Substitutions in a minibinder against a sigma-70 region 4 domain

This site mixes leucine-rich helical surface with charged side chains, so a binder has to cover hydrocarbon without stranding a charge away from water. The target is an RNA polymerase sigma factor 70 region 4 type 2 domain-containing protein from Acidimicrobiales, possibly one domain of it. All structures and binding effects here are computed, and none is measured.

Target sequence: MDDDPSATFATFFEQAEPRLRTALSGAFGAEVGRDAAADALAWAWQHRERLDGLDNPIGYLYRVGRSRALRDARRREEPCPADGMEDPREDPDPELTLLALLAELPEHQRVAVWMVHGLGYRHAEVGALLGCATATVATHVRRGLSRLRRQLEVETRV

Starting binder, 65 residues: PYYPPFSPDYHYYGVMMLRMKLYNPELYDRYMEEMEEALEKGASEEEIERVMEKYVDEFKRSLRR

A model of the two together, with the target as the first chain:
Amino acid sequence: MDDDPSATFATFFEQAEPRLRTALSGAFGAEVGRDAAADALAWAWQHRERLDGLDNPIGYLYRVGRSRALRDARRREEPCPADGMEDPREDPDPELTLLALLAELPEHQRVAVWMVHGLGYRHAEVGALLGCATATVATHVRRGLSRLRRQLEVETRV
Amino acid sequence: PYYPPFSPDYHYYGVMMLRMKLYNPELYDRYMEEMEEALEKGASEEEIERVMEKYVDEFKRSLRR
């Protein structure tokens, strides 16, 4: 007995939304990432028949959202948060320091570290989202953590 | 682990867990073991949040040294 296609897609949609929002927010920041995820999901709803033919629909949706986020970031021309954060009067908040250092990682390292160790996603789930092998996710995590540790050691010496 | 995509505070816990991984990896490893065991036993969202809060509180105390 076939399920209602709208109900089947609604289940996919509900499972995809938090993963896309989490990944795009990790890549591009909370507000840009949330808007990009909403745009990707709106696109998914309008093109749901195309998604049925894909081996990796969530990875495709990540790329849709990523394209939107990159266009949005160019229009804003916002300065990098890591720039010039040596003034102790601006913001010594350790959580904001970590977020600024995350922003300096390459995108896939940033997303992998955030989703795996921040939020407990499995390597395979991140691999599906980024369109890469599980082992590649492990490499992204290892390299991202190594870079964060080095940068945190520099920050604590100052 | 298959927690917290539905938690309303996932951003806060994500930052704190990543800080724990970086600053106190032995504590982070204990957190991961307890969380994995809880998930294998079918922990509710409330139980998952209590585990996260327990380890975040312990992490915060370890920073005061």

Each candidate is made from, and compared with, the best design so far, called the template. Substitutions are always in the binder.

1. Tyr2 to Asp and Pro5 to Ile alter loop residues resting on target Glu125 and Pro18, while Gly14 to Met alters a first-helix position grazing target Trp114, Gly118 and Leu119. Predicted affinity is much lower, with no reliable binding mode. Methionine may not fit where glycine sat, though the loop changes could also matter.

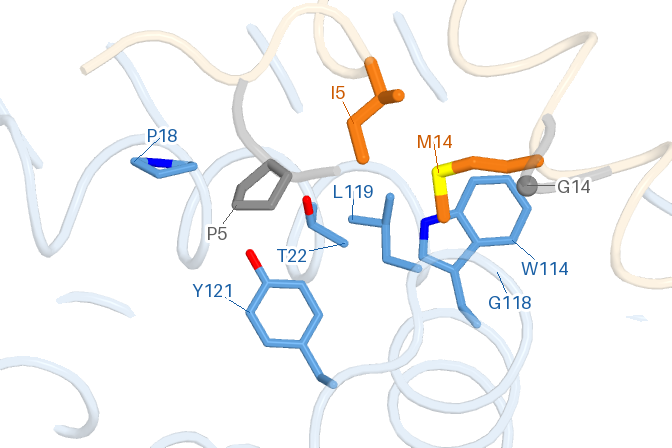
Gly14 to Met and Pro5 to Ile near target Pro18, Trp114 and Leu119, with old side chains gray, new ones orange and target residues blue. Here and below, any dashes link polar atoms that lie close in one sampled model; only those that persist from model to model count as bonds in the text.

2. Tyr2, against target Glu125, becomes Trp; His11, against target Trp114, becomes Arg; and Met32, without a lasting contact, becomes Arg. This candidate is superior by the score and becomes the template. Trp2 brushes target Leu119, Gly120 and Tyr121, Arg11 hydrogen-bonds to the backbone of target Asp83, and Arg32 skims target Val116, His117 and Gly120. Binder Lys21 also loses its close approach to the like-charged target Arg149. Any of these could help.

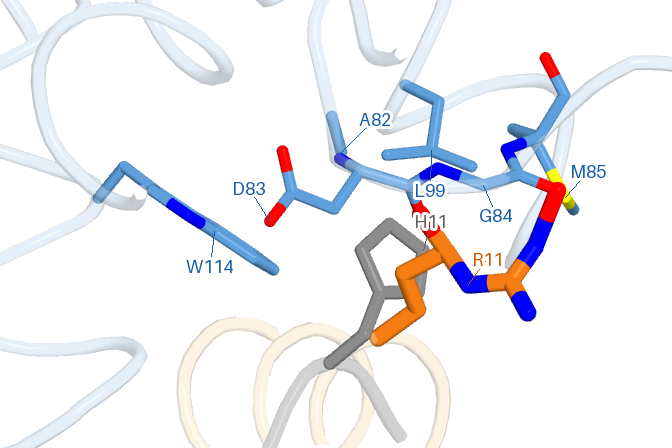
His11 to Arg with target Asp83, Leu99 and Trp114.

3. Tyr10 to Lys, Val15 to Phe and Arg19 to Val all fall in the first helix. Tyr10 grazes target Trp114 and Leu119, Val15 lies against target Glu95, Leu99 and Trp114, and Arg19 covers target Pro94 and Leu98 while salt-bridging Glu95. The predicted effect is strongly negative, and placement becomes uncertain. Phenylalanine may overfill valine's space, while valine lacks arginine's reach.

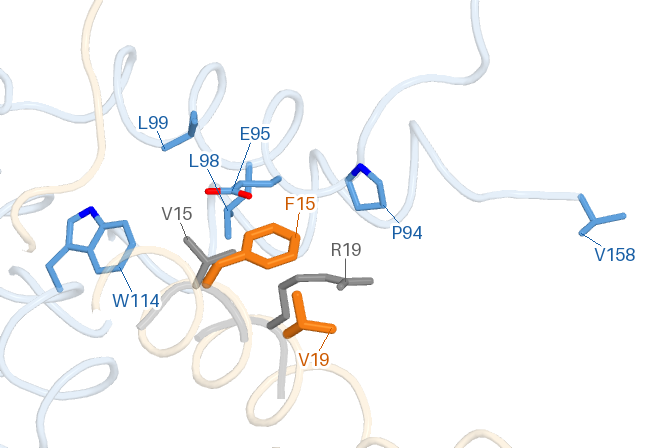
Val15 to Phe and Arg19 to Val with target Glu95, Leu98 and Trp114.

4. Arg19, paired with target Glu95, becomes Ile. Lys21, along target His117 and Leu145, becomes His, and second-helix Tyr28, hydrogen-bonded to target His117, becomes Ser. The candidate is far inferior by the score and has no dependable docking. Shortening all three side chains probably removes too much support at once.

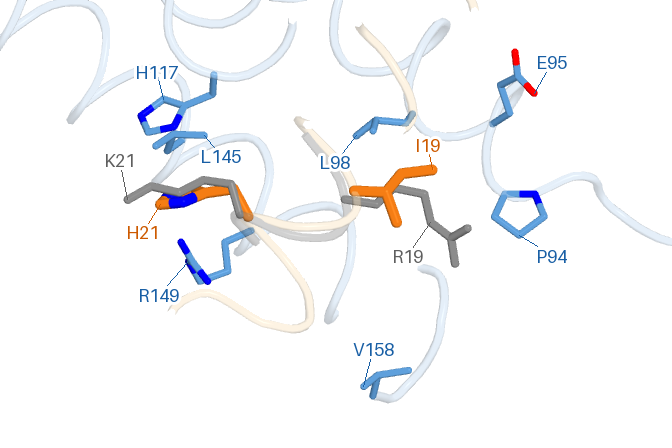
Lys21 to His and Arg19 to Ile with target Glu95, His117 and Arg149.

5. Tyr3, which meets target Tyr121 and hydrogen-bonds to Glu125, becomes Leu. Asp9 to Gly and Asn24 to Phe change loop residues with no regular partner. Predicted affinity is higher, and all three are carried forward. None holds a contact, but binder Trp2 gains a backbone-to-backbone hydrogen bond with target Leu119, and binder Pro1 and Pro5 settle on target Tyr121 and Pro18. A reseated loop may outweigh the loss of binder Arg19's salt bridge.

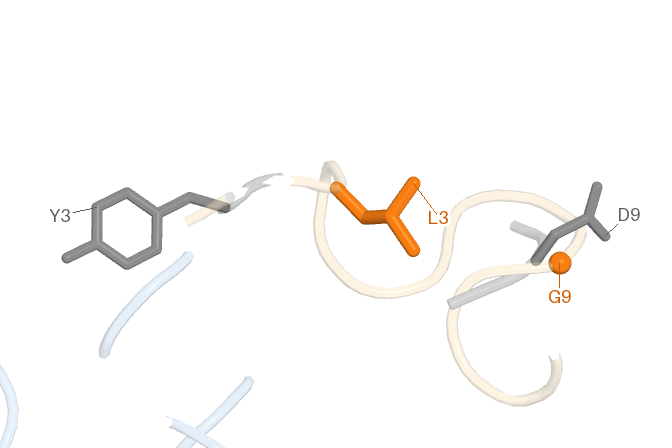
Tyr3 to Leu and Asp9 to Gly, with the old binder laid onto the new pose and no target residue close enough to draw.

6. Trp2, on target Leu119 and Gly120, becomes Tyr; Phe6, on target Arg21, becomes Asp; and Lys21, on target His117 and Leu145, becomes Pro. The predicted effect is sharply negative. Tyr2 keeps tryptophan's contacts and Asp6 salt-bridges target Arg21, but Pro21 retains only a backbone hydrogen bond to target Arg149. Proline is the likely culprit, since it gives up lysine's packing and can distort a helix.

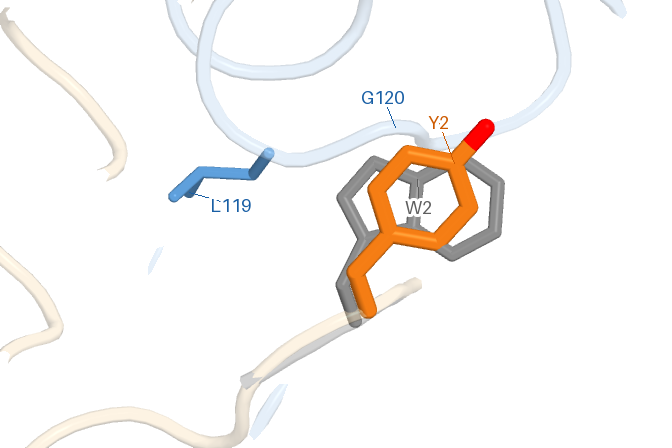
Trp2 to Tyr with target Leu119 and Gly120.

7. Trp2 to Tyr recurs at target Leu119 and Gly120, with Phe6 to Ser beside target Arg21 and Ile48 to Val in the third helix, off the interface. Predicted affinity is essentially unchanged, and the template stays. Tyr2 preserves the backbone hydrogen bond, while Ser6 and Val48 have no lasting partner. Phenylalanine at position 6 seems dispensable, which strengthens the case against Pro21.

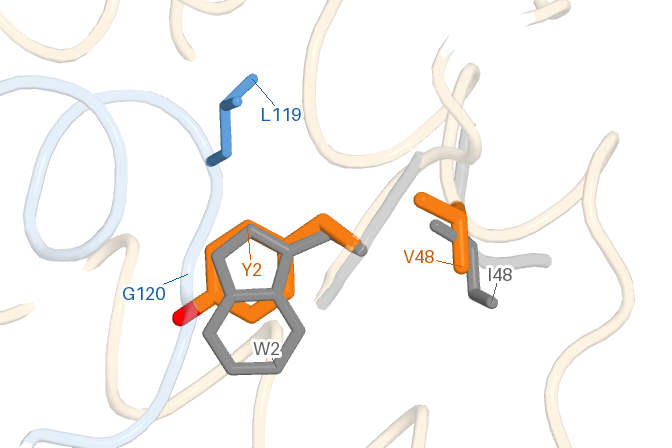
Trp2 to Tyr and Ile48 to Val, with target Leu119 and Gly120.

8. Pro1 to Val and Tyr12 to Phe change residues that rest on target Tyr121 and graze target Glu95, respectively. Leu22 to Trp changes one set among target Leu145, Leu148 and Arg149. By the score the candidate is much inferior, with no convincing complex. The indole may be too large for leucine's niche, although its effect is not isolated.

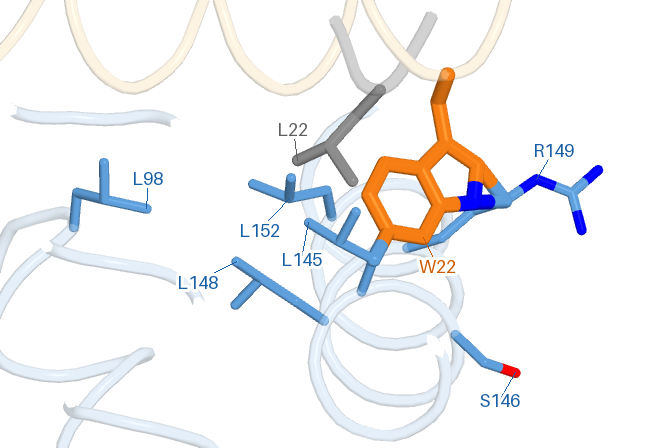
Leu22 to Trp with target Leu145, Leu148, Arg149 and Leu152.

9. Phe6, on target Arg21, becomes Leu; Leu18, against target Leu98, Leu102 and Val113, becomes Arg; and Arg32, skimming target Val116 and His117, becomes Glu. Predicted affinity is far lower, and the binder finds no clear seat. Forcing a charge into Leu18's hydrophobic patch is the most plausible cause.

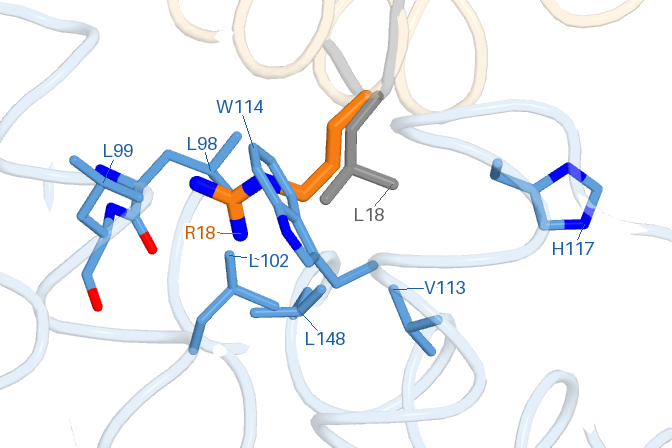
Leu18 to Arg, laid onto the earlier pose, with target Leu98, Leu102 and Val113.

10. Leu18 to Ser revisits that patch, alongside Phe6 to Tyr at target Arg21 and Arg11 to Ala, where arginine lightly meets target Ala30, Glu95, Leu99 and Trp114. A large negative effect is predicted, again without a trustworthy arrangement. Serine is small and polar, so both Leu18 replacements fit a need for nonpolar bulk.

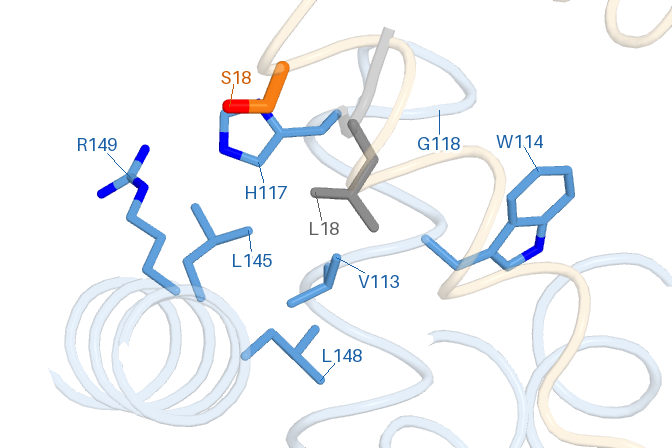
Leu18 to Ser with target Val113, Trp114 and His117.

11. Pro1, on target Tyr121, becomes Val; Tyr12, grazing target Glu95, becomes Ile; and Met17, on target Gly118, becomes Tyr. The result is far inferior by the score. Val1 now brushes target Arg19, Ile12 has no partner, and Tyr17 only skims target His117 and Gly118. Binder Trp2 trades its backbone bond with target Leu119 for a hydrogen bond to Gly120, suggesting a displaced loop.

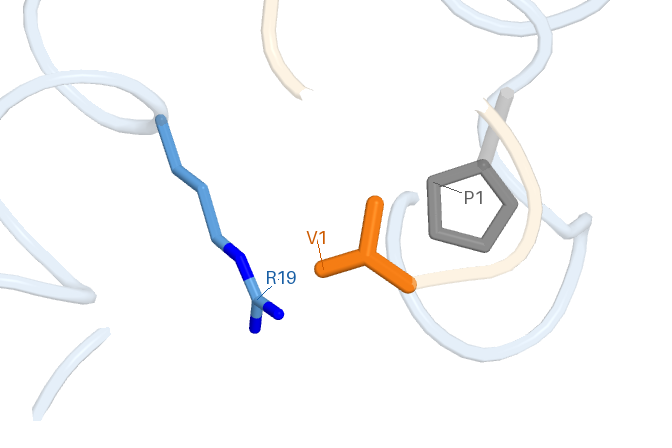
Pro1 to Val near target Arg19, with the old binder laid onto the new pose.

12. Met17, on target Gly118, becomes Ile, while Met52 to Leu and Leu63 to Met change third-helix residues off the interface. The predicted effect is positive, making this the template. Ile17 lightly meets target His117 and Gly118, the other two stay clear, and binder Tyr28 loses its bond to the His117 backbone. These contacts do not explain the gain.

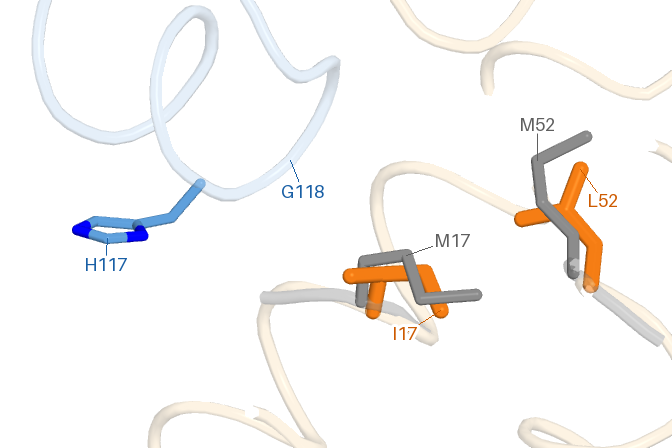
Met17 to Ile and Met52 to Leu, with target His117 and Gly118.

13. Pro1 to Ala and Pro5 to Val replace the rings on target Tyr121 and Pro18, and Lys21 to Glu reverses the charge beside target His117, Leu145 and Arg149. Predicted affinity is much lower. Glu21 salt-bridges Arg149 but leaves Leu145, Ala1 makes only glancing contact, and Val5 disengages. Binder Trp2 also loses its backbone bond and some packing. The new ion pair apparently cannot repay these losses.

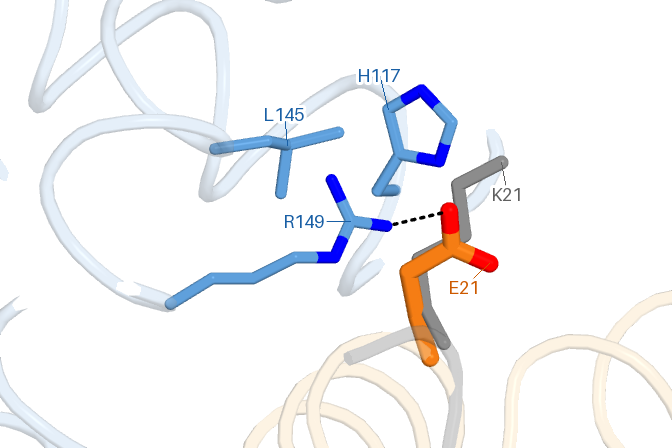
Lys21 to Glu with target His117, Leu145 and Arg149.

14. Pro5, on target Pro18, becomes Trp; Phe6, on target Arg21 and Thr22, becomes Thr; and Leu22, against target Leu148, Arg149 and Leu152, becomes Asp. The candidate is greatly inferior by the score, and its position is unresolved. Despite the nearby arginine, a carboxylate probably suits these leucines poorly.

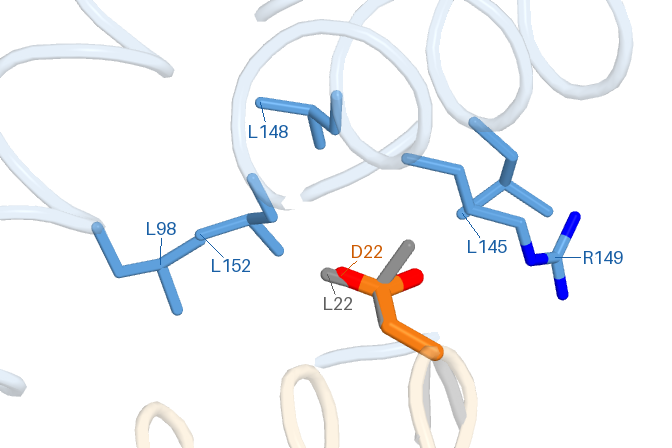
Leu22 to Asp, laid onto the earlier pose, with target Leu148, Arg149 and Leu152.

15. Trp2, spanning target His117 through Gly120, becomes Tyr; Phe6, on target Arg21 and Thr22, becomes Asn; and Ile17, grazing target His117 and Gly118, reverts to Met. Predicted affinity is lower. Tyr2 keeps the backbone bond but covers only Gly120, Asn6 hydrogen-bonds to target Arg21, and Met17 touches what isoleucine did. Tyrosine was tolerated earlier, so the reversion, or the two changes together, may be responsible.

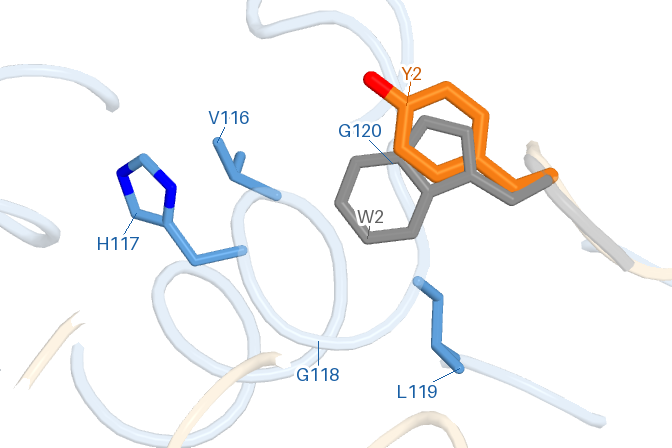
Trp2 to Tyr with target His117, Gly118, Leu119 and Gly120.

16. Pro5 to Gly and Phe6 to Asn remove the rings on target Pro18, Arg21 and Thr22, and Arg19 to Lys changes the residue over target Pro94 and Leu98. The predicted effect is about neutral, so the template stands. Gly5 and Asn6 make only light contacts, while Lys19 still lies on Leu98. A long, flexible cation seems sufficient at position 19, where the valine and isoleucine candidates fared badly.

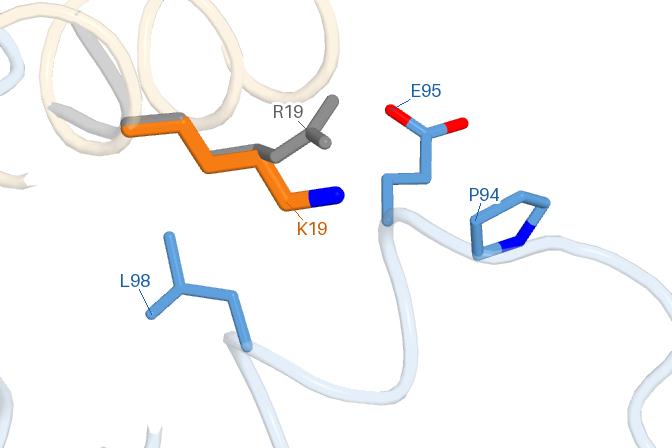
Arg19 to Lys with target Pro94, Glu95 and Leu98.

Candidate 12 is the best overall, with a confidently modelled interface and much higher predicted affinity than the start. It carries Trp2, Leu3, Gly9, Arg11, Ile17, Phe24, Arg32, Leu52 and Met63.

Final sequence: PWLPPFSPGYRYYGVMILRMKLYFPELYDRYREEMEEALEKGASEEEIERVLEKYVDEFKRSMRR

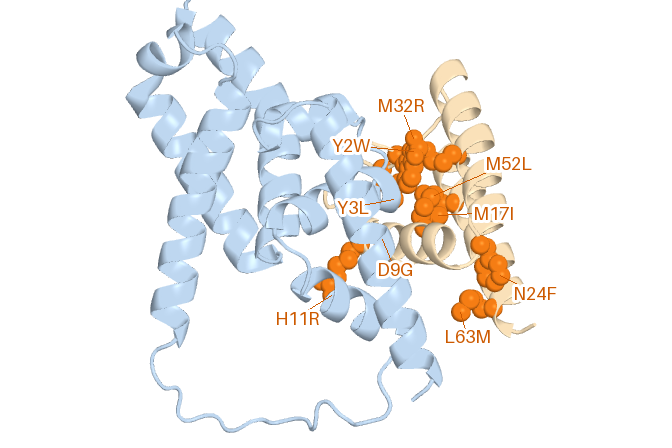
The final complex, with the target pale blue, the binder pale orange and side chains that differ from the start as orange spheres.

Because substitutions came in groups, preferences at single positions are inferences. The predictions favor a first helix with medium-sized aliphatic side chains: Val15 against target Leu99 and Trp114, Leu18 against target Leu98, Leu102 and Val113, and Leu22 against target Leu148 and Leu152. Beside these they favor long cations, Arg or Lys at 19 and Lys at 21, with Gly14 kept small and Tyr28 hydrogen-bonded to target His117. In the binder's opening loop they favor Pro1 and an aromatic residue at 2, preferably Trp, with its backbone bonded to target Leu119. Positions 5 and 6 are more forgiving. They disfavor polar or charged groups at 18 and 22, large rings at 15 and 22, proline at 21, and salt bridges gained at the expense of packing.